Redesigning a nanobody against glucose 1-dehydrogenase

The site on bacterial glucose 1-dehydrogenase poses a mixed chemical problem. Part of it is greasy, lined with methionine, phenylalanine, tyrosine and isoleucine side chains that a binder can cover with hydrophobic groups of its own. Around that lie charged residues, both arginines and glutamates, and stretches of loop whose exposed backbone offers hydrogen bonds to any partner that reaches them. A binder therefore has to bury oil in one place, satisfy polar groups in another, and keep the two in register. The binder here is a nanobody, a single antibody domain that meets its target mainly through three loops, CDR1, CDR2 and CDR3. Every structure and every effect on binding described below is computed, not observed in an experiment. Residue numbers simply count along each chain and follow no antibody numbering scheme.

Target, glucose 1-dehydrogenase: MVLKDKVAVVTGASSGMGYVIAAEYAKEGAKVLAVARRAERLENLVKETEGYAGKVVAYAADLSNMDAAEKIIDEAVRQFGKVDILVNNAGIMDDFSPVGQFKNEMLDKIMKVNVNAPFYSSRRAIEAFEKQGSGGSIINIASVAGLYGGRGGAVYVASKHAIVGLTKNTAFHYRDKNIRCNAICPGGIETEVGAGEFMKNVNAEAAQEMYKGIGTMPRQGKSEEIASVALFLASDAASYISGQAIAVDGGWTSY

Starting nanobody: EVQLVESGGGLVQPGGSLRLSCAASGRTENLLQVGWFRQAPGKGRELVASIVIILFILYYPDSVEGRFTISRDNAKRMVYLQMNSLRAEDTAVYYCAARLLSDTKSDFRYWGQGTQVTVSS

Backbone model:
Amino acid sequence: MVLKDKVAVVTGASSGMGYVIAAEYAKEGAKVLAVARRAERLENLVKETEGYAGKVVAYAADLSNMDAAEKIIDEAVRQFGKVDILVNNAGIMDDFSPVGQFKNEMLDKIMKVNVNAPFYSSRRAIEAFEKQGSGGSIINIASVAGLYGGRGGAVYVASKHAIVGLTKNTAFHYRDKNIRCNAICPGGIETEVGAGEFMKNVNAEAAQEMYKGIGTMPRQGKSEEIASVALFLASDAASYISGQAIAVDGGWTSY
Amino acid sequence: EVQLVESGGGLVQPGGSLRLSCAASGRTENLLQVGWFRQAPGKGRELVASIVIILFILYYPDSVEGRFTISRDNAKRMVYLQMNSLRAEDTAVYYCAARLLSDTKSDFRYWGQGTQVTVSS
């Protein structure tokens, strides 16, 4: 059991990558606080993980709220006595719009969910790690849009670059405290998860431009292929890895 | 240049499941986005699922998320809507609709004829 007796908080856990990460962590012995906006959407995860070496506890939080983003850490400490791992996976996509067509409501919502929430959760996690004195690991699910400019709209791309920057800064400042911080930058992942309200009616003109780069994508990845990396980065096998932004995209963006 | 034909509607009891199919024909390589809409009597059309075809990027409103799943089979030129845990309020005519990559300034322009879904005891 790779994560025996570890305590993890996983956001965006009701489906997709977050679901699989939470399930794999519990399978490997972790006690997991699985966070989603509505707790009933976590019922399948809790049921599936019954009898695992670890366990999953559901927790409802709307991470667009600063207090809620901090409270998920406090809840893990309340439930399990500590926190060792934070996976910032919750996020939403924009509608592909370039900067000149971008609406303020969409800008504000994406920044709150994709940047502010993981910032607040990470800040509280760092406070807990330092108080505990036993180190920790933060894993940010960013995107290849956090490494390159043509894989989303203007604010989605900016938000994912911000998370990569936060990852590097946090890793540097806490390097002597046995605290690691890394980003996973997925390519196209086929999941059952809706990508948020702004995908309801995408900007077709912008999609045409993004389409020019799609032809080099070898295939879409699976949530399990991201979860394997998240498990490795949380484990002691990754003890000398910090401050990294790792593309997991099947080679799509390496040219 | 795209034609859409829905099938799979019918009568089902509350809590039941139904799978709708949308067969696309014509120049389907130009599909950008396919959506499932529903319209209950006296109400407007409501989007209940969509997919950005090439990127496999999905959307669901809160009212159906967790119960409805959109999927595709590009080889068969099919888009599906799996509806589980059906409720009386899901009763409506369901439409498949599409946007083409070439139609940069319009909403969903191509529509099927609709298929009736009735959820009742």

In the starting model, the nanobody's CDR2 does much of the covering. Its I54 and L55 lie against the target's I214, with I54 also touching Y211, while I57 reaches M93 and M199. The binder's Y59 spreads over the target's G196, E197, M199 and K200. From CDR1, L32 sits on A204 and A207, and the side chain of Q33 hydrogen-bonds to the backbone of M199 and K200. In CDR3, R99 bonds to N201 and to the backbone of V202, and L101 rests on Q208 and Y211. At the edge, the binder's D62 and E65 form salt bridges with the target's R37 and R41. This is the first baseline, and each design below is compared with the best one before it.

The first design carries two swaps, I57K in CDR2 and R99I in CDR3. In the baseline, I57 lies against the target's M93 and M199, and R99 holds N201 and the backbone of V202. Predicted binding is reduced, so the baseline stays. K57 keeps M199 but loses M93, and I99 has only slight contact with N201 and A204. Isoleucine cannot replace arginine's hydrogen bonds and lysine brings charge to a greasy spot, so either swap may contribute; the pair does not separate them.

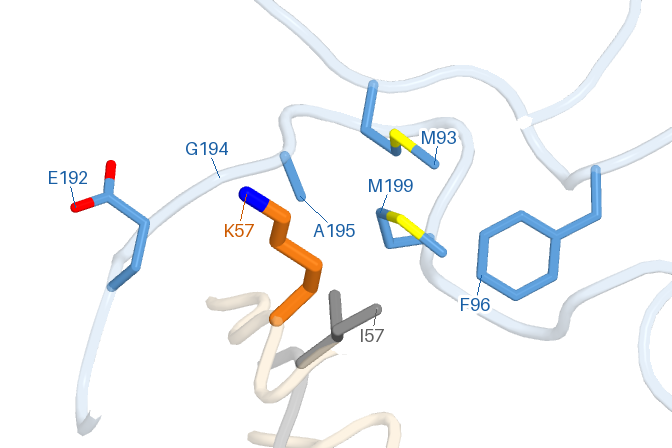
Close-up of the I57K swap, with the old side chain in gray, the new one in orange and target residues including M93, F96, E192 and M199 in blue. The close-ups each come from a single predicted structure, whose polar contacts are dashed; the text counts only contacts that most of the models share.

The next design combines E29I in CDR1 with R99T in CDR3. E29 has no lasting contact with the target, whereas R99 makes the bonds to N201 and V202 just described. The predicted effect is negative, and the baseline is kept. I29 is as idle as E29 was, and T99 touches nothing steadily. The binder's S106 now bonds to N201 and V202 itself, but that does not rescue the design. A likely reason is that threonine is too short to replace arginine's reach, though E29I came along too.

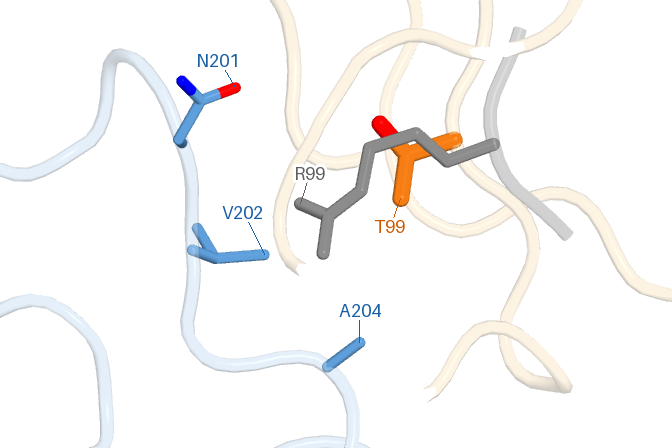
Close-up of the R99T swap beside the target's N201, V202 and A204.

Now S50N and I57L are made together in CDR2. S50 only grazes the target's M199 and K200, while I57 covers M93 and M199. Predicted affinity is higher, and this design becomes the new baseline. The side chain of N50 hydrogen-bonds to the backbone of M199, and L57 touches F96 as well as M93 and M199. The added polar bond and the wider greasy contact both fit the gain, but the two swaps cannot be credited separately.

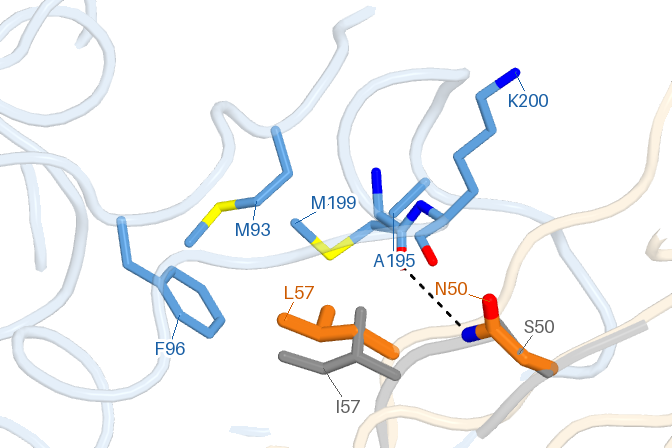
Close-up of the I57L and S50N swaps, with the target's M93, F96, A195, M199 and K200.

On that baseline, the next design makes V52M and Y59N, both in CDR2. V52 sits against the target's F96 and V202, and Y59 covers G196, E197, M199 and K200. Predicted binding is greatly reduced, and neither swap is carried forward. M52 actually gains neighbors, adding M199 and Y211. N59 hydrogen-bonds to the backbone of G196 but no longer touches E197, and the binder's L32 and Q33 shift their contacts. The smaller asparagine lacks tyrosine's ring, which may explain part of the loss, but V52M could share the blame.

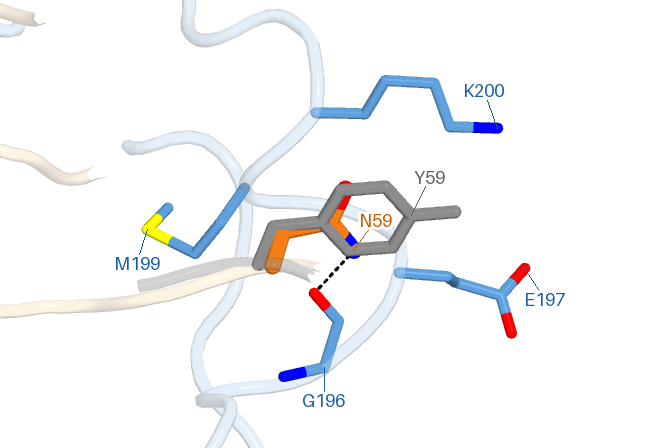
Close-up of the Y59N swap made alongside V52M, with the target's G196, E197, M199 and K200.

Y59N appears again, this time with Q33E in CDR1. In the baseline the side chain of Q33 hydrogen-bonds to the backbone of M199, K200 and V202 and also rests against V202; Y59 has the broad contact already described. The design is predicted to be strongly harmful, and the baseline stands. The model does not settle on a reliable arrangement, so no new contacts can be read for E33 or N59. Y59N is common to both of these poor designs, which makes the lost aromatic ring a reasonable suspect, but glutamate's added charge may matter too.

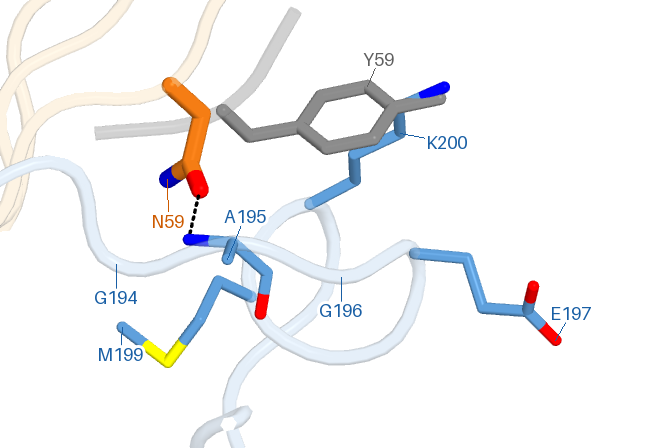
Close-up of the Y59N swap made alongside Q33E, near the target's G194, A195, G196, E197, M199 and K200.

Attention moves to CDR3 with L101F and S106P. L101 lies on the target's A207, Q208 and Y211, and its backbone hydrogen-bonds to Q208; S106 makes only faint contact with N201. Predicted binding is essentially unchanged, so the baseline is retained. F101 covers the same three residues without the backbone bond, while P106 gains a backbone bond to N201. Elsewhere, the binder's I54 loses I214. These exchanges may roughly cancel, though the contacts alone cannot prove it.

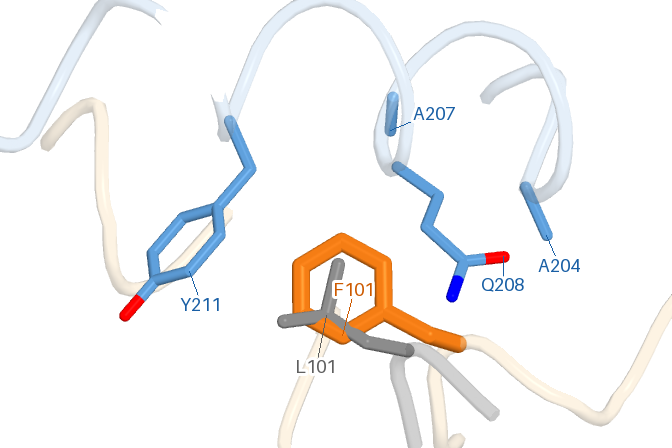
Close-up of the L101F swap made alongside S106P, near the target's A204, A207, Q208 and Y211.

The following design changes two neighbors in CDR2, I54Q and L55P. I54 covers the target's Y211 and I214; L55 also touches I214, and its backbone hydrogen-bonds to Q220. Predicted affinity is lower, and both swaps are dropped. Q54 keeps Y211 and I214 and gains a backbone bond to Y211, but P55 touches only M210 and its bond to Q220 is gone. The binder's E65 also loses its salt bridge with the target's R41. Proline is rigid and smaller than leucine, which may account for part of this, but the pair leaves the shares unresolved.

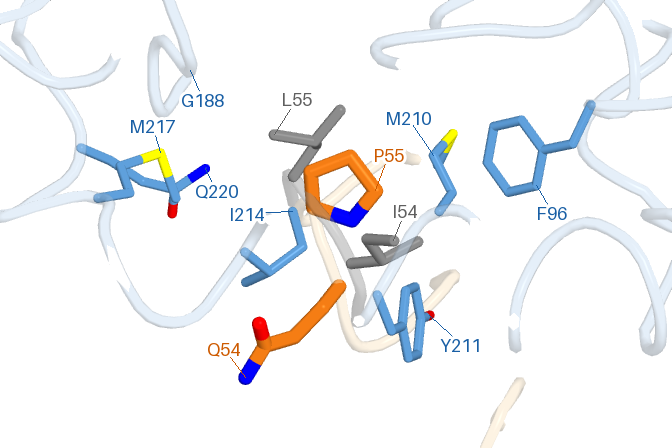
Close-up of the L55P and I54Q swaps, with target residues including F96, M210, Y211, I214, M217 and Q220.

The next pair is L58K in CDR2 and S106G in CDR3. L58 touches the target's E192 and V193 and pairs backbone to backbone with A195, while S106 still only grazes N201. Predicted binding is improved, and both swaps enter the baseline. K58 stays beside E192, keeps the pairing with A195, and adds a side-chain hydrogen bond to the backbone of T191. G106 is as marginal as S106 was. A positive lysine suits the neighborhood of an acidic glutamate better than leucine does, so L58K is the more plausible source of the gain, although it was not tried alone.

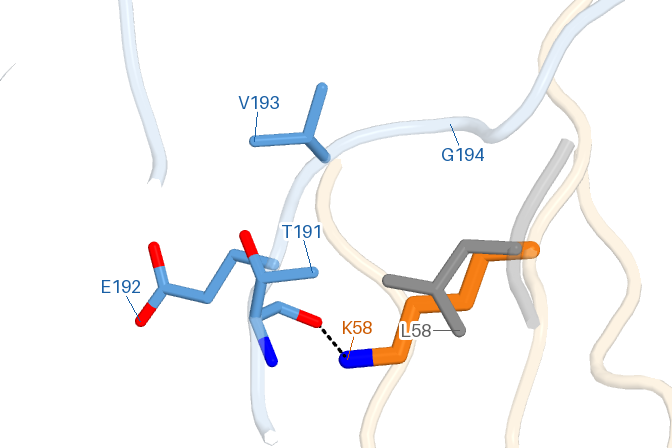
Close-up of the L58K swap beside the target's T191, E192, V193 and G194.

F56V is a single swap in CDR2. In the current baseline, F56 rests on the target's Q220. The swap is predicted to be harmless, with binding about the same, and the baseline keeps its phenylalanine. V56 touches Q220 and also E190, while the binder's N50 moves its hydrogen bond from the backbone of M199 to that of K200. The likely inference is that this position asks little of an aromatic ring, since the smaller valine does about as well.

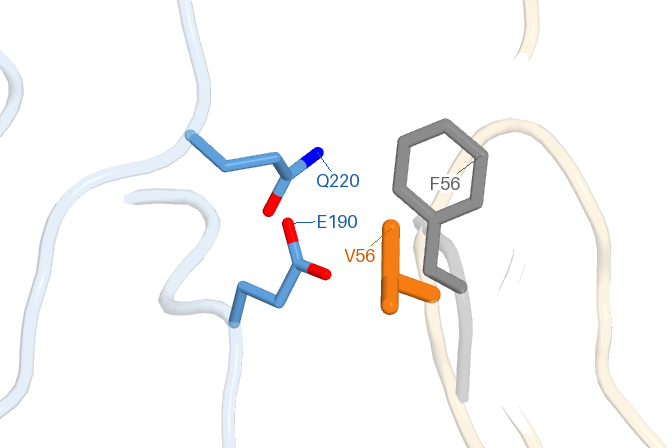
Close-up of the F56V swap beside the target's E190 and Q220.

In CDR1, L32D is also made alone. L32 lies against the target's V202 and A204. Predicted binding falls sharply, and the leucine stays. D32 makes only weak contact with V202, A204 and A207, and nearby Q33 loses its bond to the backbone of K200 and its contact with V202. An acidic side chain is poorly suited to these small greasy neighbors, which probably explains much of the loss.

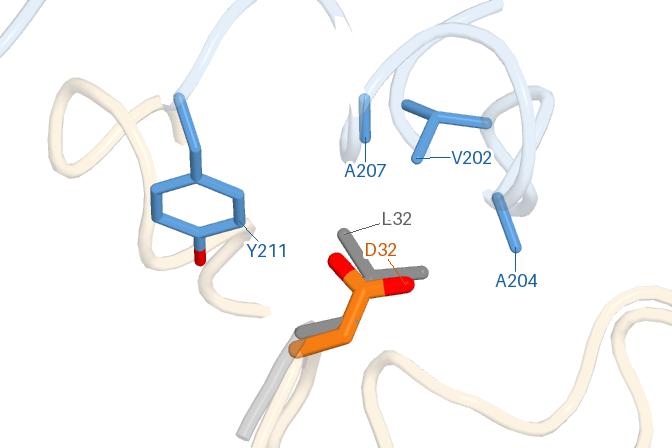
Close-up of the L32D swap beside the target's V202, A204, A207 and Y211.

V52P and R99D are made together next, in CDR2 and CDR3. V52 touches the target's F96, M199 and V202; R99 provides the hydrogen bonds to N201 and the backbone of V202. The predicted effect is strongly negative, and the baseline is unchanged. P52 keeps only M199, and D99 has no lasting contact. New bonds from the binder's Q33 and G106 to N201 do not make up the difference. Aspartate is shorter than arginine and opposite in charge, so losing R99's bonds is a plausible part of the cause, but the harm cannot be divided between the swaps.

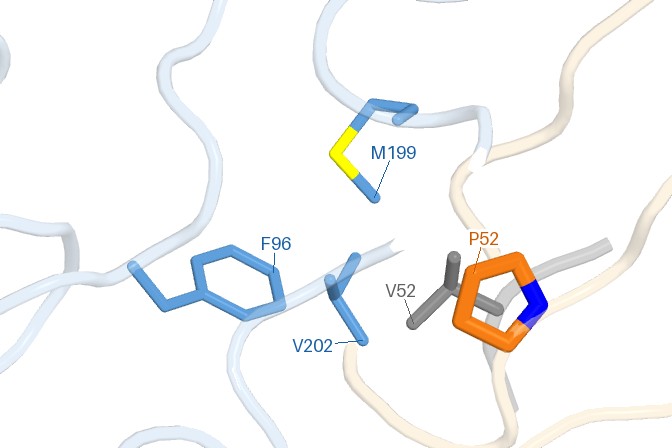
Close-up of the V52P swap beside the target's F96, M199 and V202.

Another pair sets Y59P in CDR2 beside L101I in CDR3. Y59 covers the target's E197, M199 and K200, and L101 touches Q208 and Y211 while its backbone bonds to Q208. This design is predicted to bind far less well, and it is set aside. I101 keeps those contacts and adds A207, whereas P59 touches only G196 and M199. The binder's N50 also loses its bond to the backbone of M199. The loss of tyrosine's large ring looks the likelier problem, but L101I was never tested by itself.

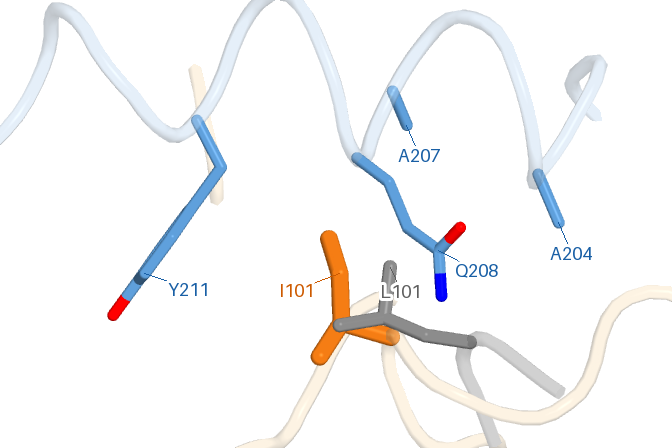
Close-up of the L101I swap made alongside Y59P, near the target's A204, A207, Q208 and Y211.

Q33F in CDR1 is now paired with L57I, which returns position 57 to its starting residue. The side chain of Q33 bonds to the backbone of K200 and touches V202; L57 covers M93, F96, A195 and M199. Predicted affinity is much lower, so the glutamine and leucine remain. F33 still touches V202 but has lost the hydrogen bond, and I57 keeps all its neighbors except A195. Phenylalanine's side chain cannot form the bond that glutamine made, which may be the larger fault, though the effects are not separated.

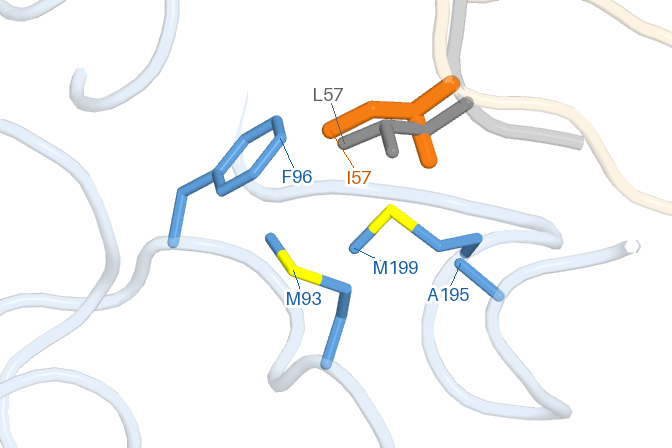
Close-up of the L57I swap beside the target's M93, F96, A195 and M199.

L55P returns, now without a partner. L55 touches the target's I214 and M217, and its backbone hydrogen-bonds to Q220. Predicted binding is reduced, and the leucine is kept. P55 retains I214 but loses both M217 and the bond to Q220. This isolates the swap as harmful in the model, probably because the smaller, more rigid proline cannot reproduce leucine's contacts.

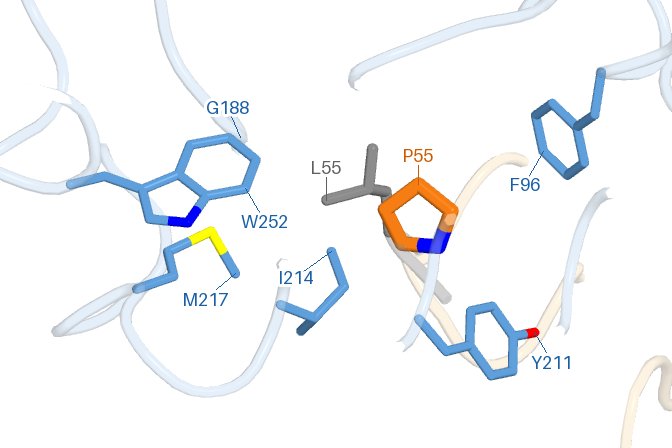
Close-up of the L55P swap made alone, with target residues including F96, Y211, I214, M217 and W252.

L101F also returns alone, on a baseline that now carries K58 and G106. L101 touches the target's Q208 and Y211 and makes its backbone bond to Q208. The swap is predicted to be helpful, and F101 joins the baseline. It covers A207 as well as Q208 and Y211, though the backbone bond is lost, and the binder's I53 now reaches Y211. A larger aromatic side chain offers more surface to this patch, a likely reason for the gain. The earlier neutral result came with P106 and without K58, so either difference could have masked the benefit.

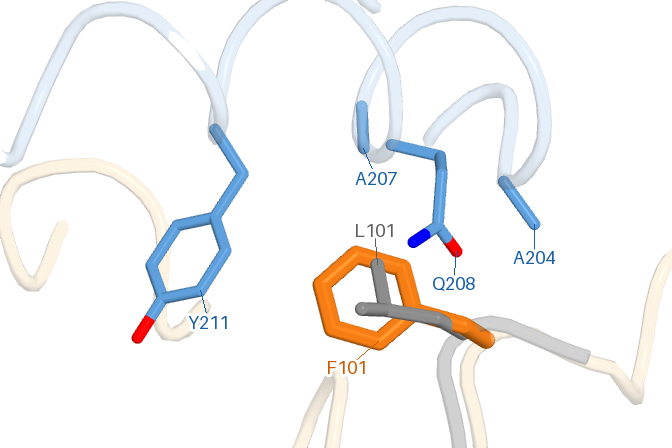
Close-up of the L101F swap made alone, near the target's A204, A207, Q208 and Y211.

I54K is a single swap in the middle of CDR2. I54 sits among the target's F96, A207 and Y211. The predicted effect is negative, and the isoleucine stays. K54 touches Y211 and I214 and gains a backbone bond to Y211, but it gives up F96 and A207. Placing a charged side chain where a greasy one was covered is the probable cost.

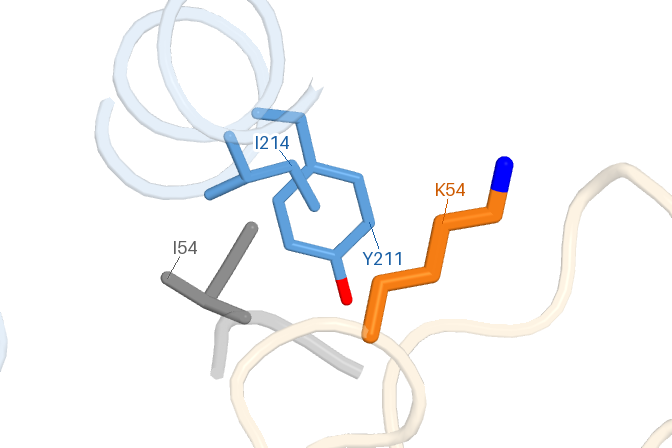
Close-up of the I54K swap beside the target's Y211 and I214, with the old binder laid onto the new pose.

One more design joins L32W in CDR1 to Y59Q in CDR2. L32 touches the target's V202 and A204, and Y59 covers E197, M199 and K200. Predicted binding is again greatly reduced, and the baseline stands. The model gives no dependable placement for W32 or Q59, so the contacts cannot explain the result. Tryptophan's bulk and the loss of tyrosine's ring are both possible causes.

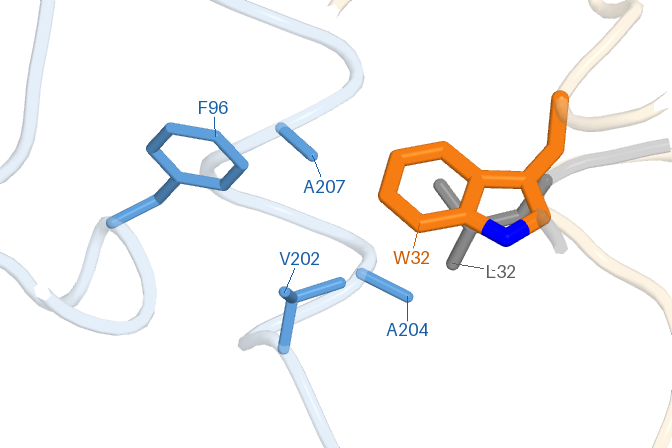
Close-up of the L32W swap beside the target's F96, V202, A204 and A207.

The best design is therefore the one carrying S50N, I57L, L58K, L101F and S106G, and its predicted binding is far better than that of the starting nanobody.

Final nanobody: EVQLVESGGGLVQPGGSLRLSCAASGRTENLLQVGWFRQAPGKGRELVANIVIILFLKYYPDSVEGRFTISRDNAKRMVYLQMNSLRAEDTAVYYCAARLFSDTKGDFRYWGQGTQVTVSS

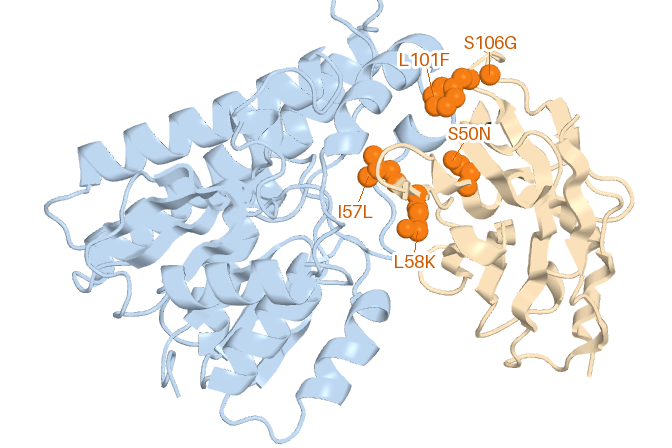
The whole final complex, with the target in pale blue, the binder in pale orange and the side chains that differ from the start as orange spheres.

Taken together, the predictions favor a binder that keeps a greasy core and places its polar groups with care. In CDR2, positions 54 and 55 want isoleucine and leucine against the target's Y211, I214 and their neighbors; lysine at 54 and proline at 55 are each unfavorable alone. Leucine suits position 57, and asparagine at 50 can reach the backbone of M199, though those two gains arrived together. Lysine at 58 fits beside E192, with the caveat that S106G came with it. Position 56 is tolerant, accepting phenylalanine or valine.

Tyrosine at 59 looks important: asparagine, proline and glutamine all accompany large predicted losses, though always with another swap. In CDR1, position 32 favors leucine over an acid, and tryptophan did poorly in a pair. Glutamine at 33 appears valuable for its hydrogen bonds to the target's backbone, again judged only from pairs. V52 is best left alone on similar evidence. In CDR3, arginine at 99 seems to be needed for N201 and V202, since isoleucine, threonine and aspartate all lose its bonds in weaker designs, and phenylalanine at 101 is favored over leucine on A207, Q208 and Y211. What to avoid is charge in the greasy center, proline at 55, and trading away side chains that already bond to the target's loops.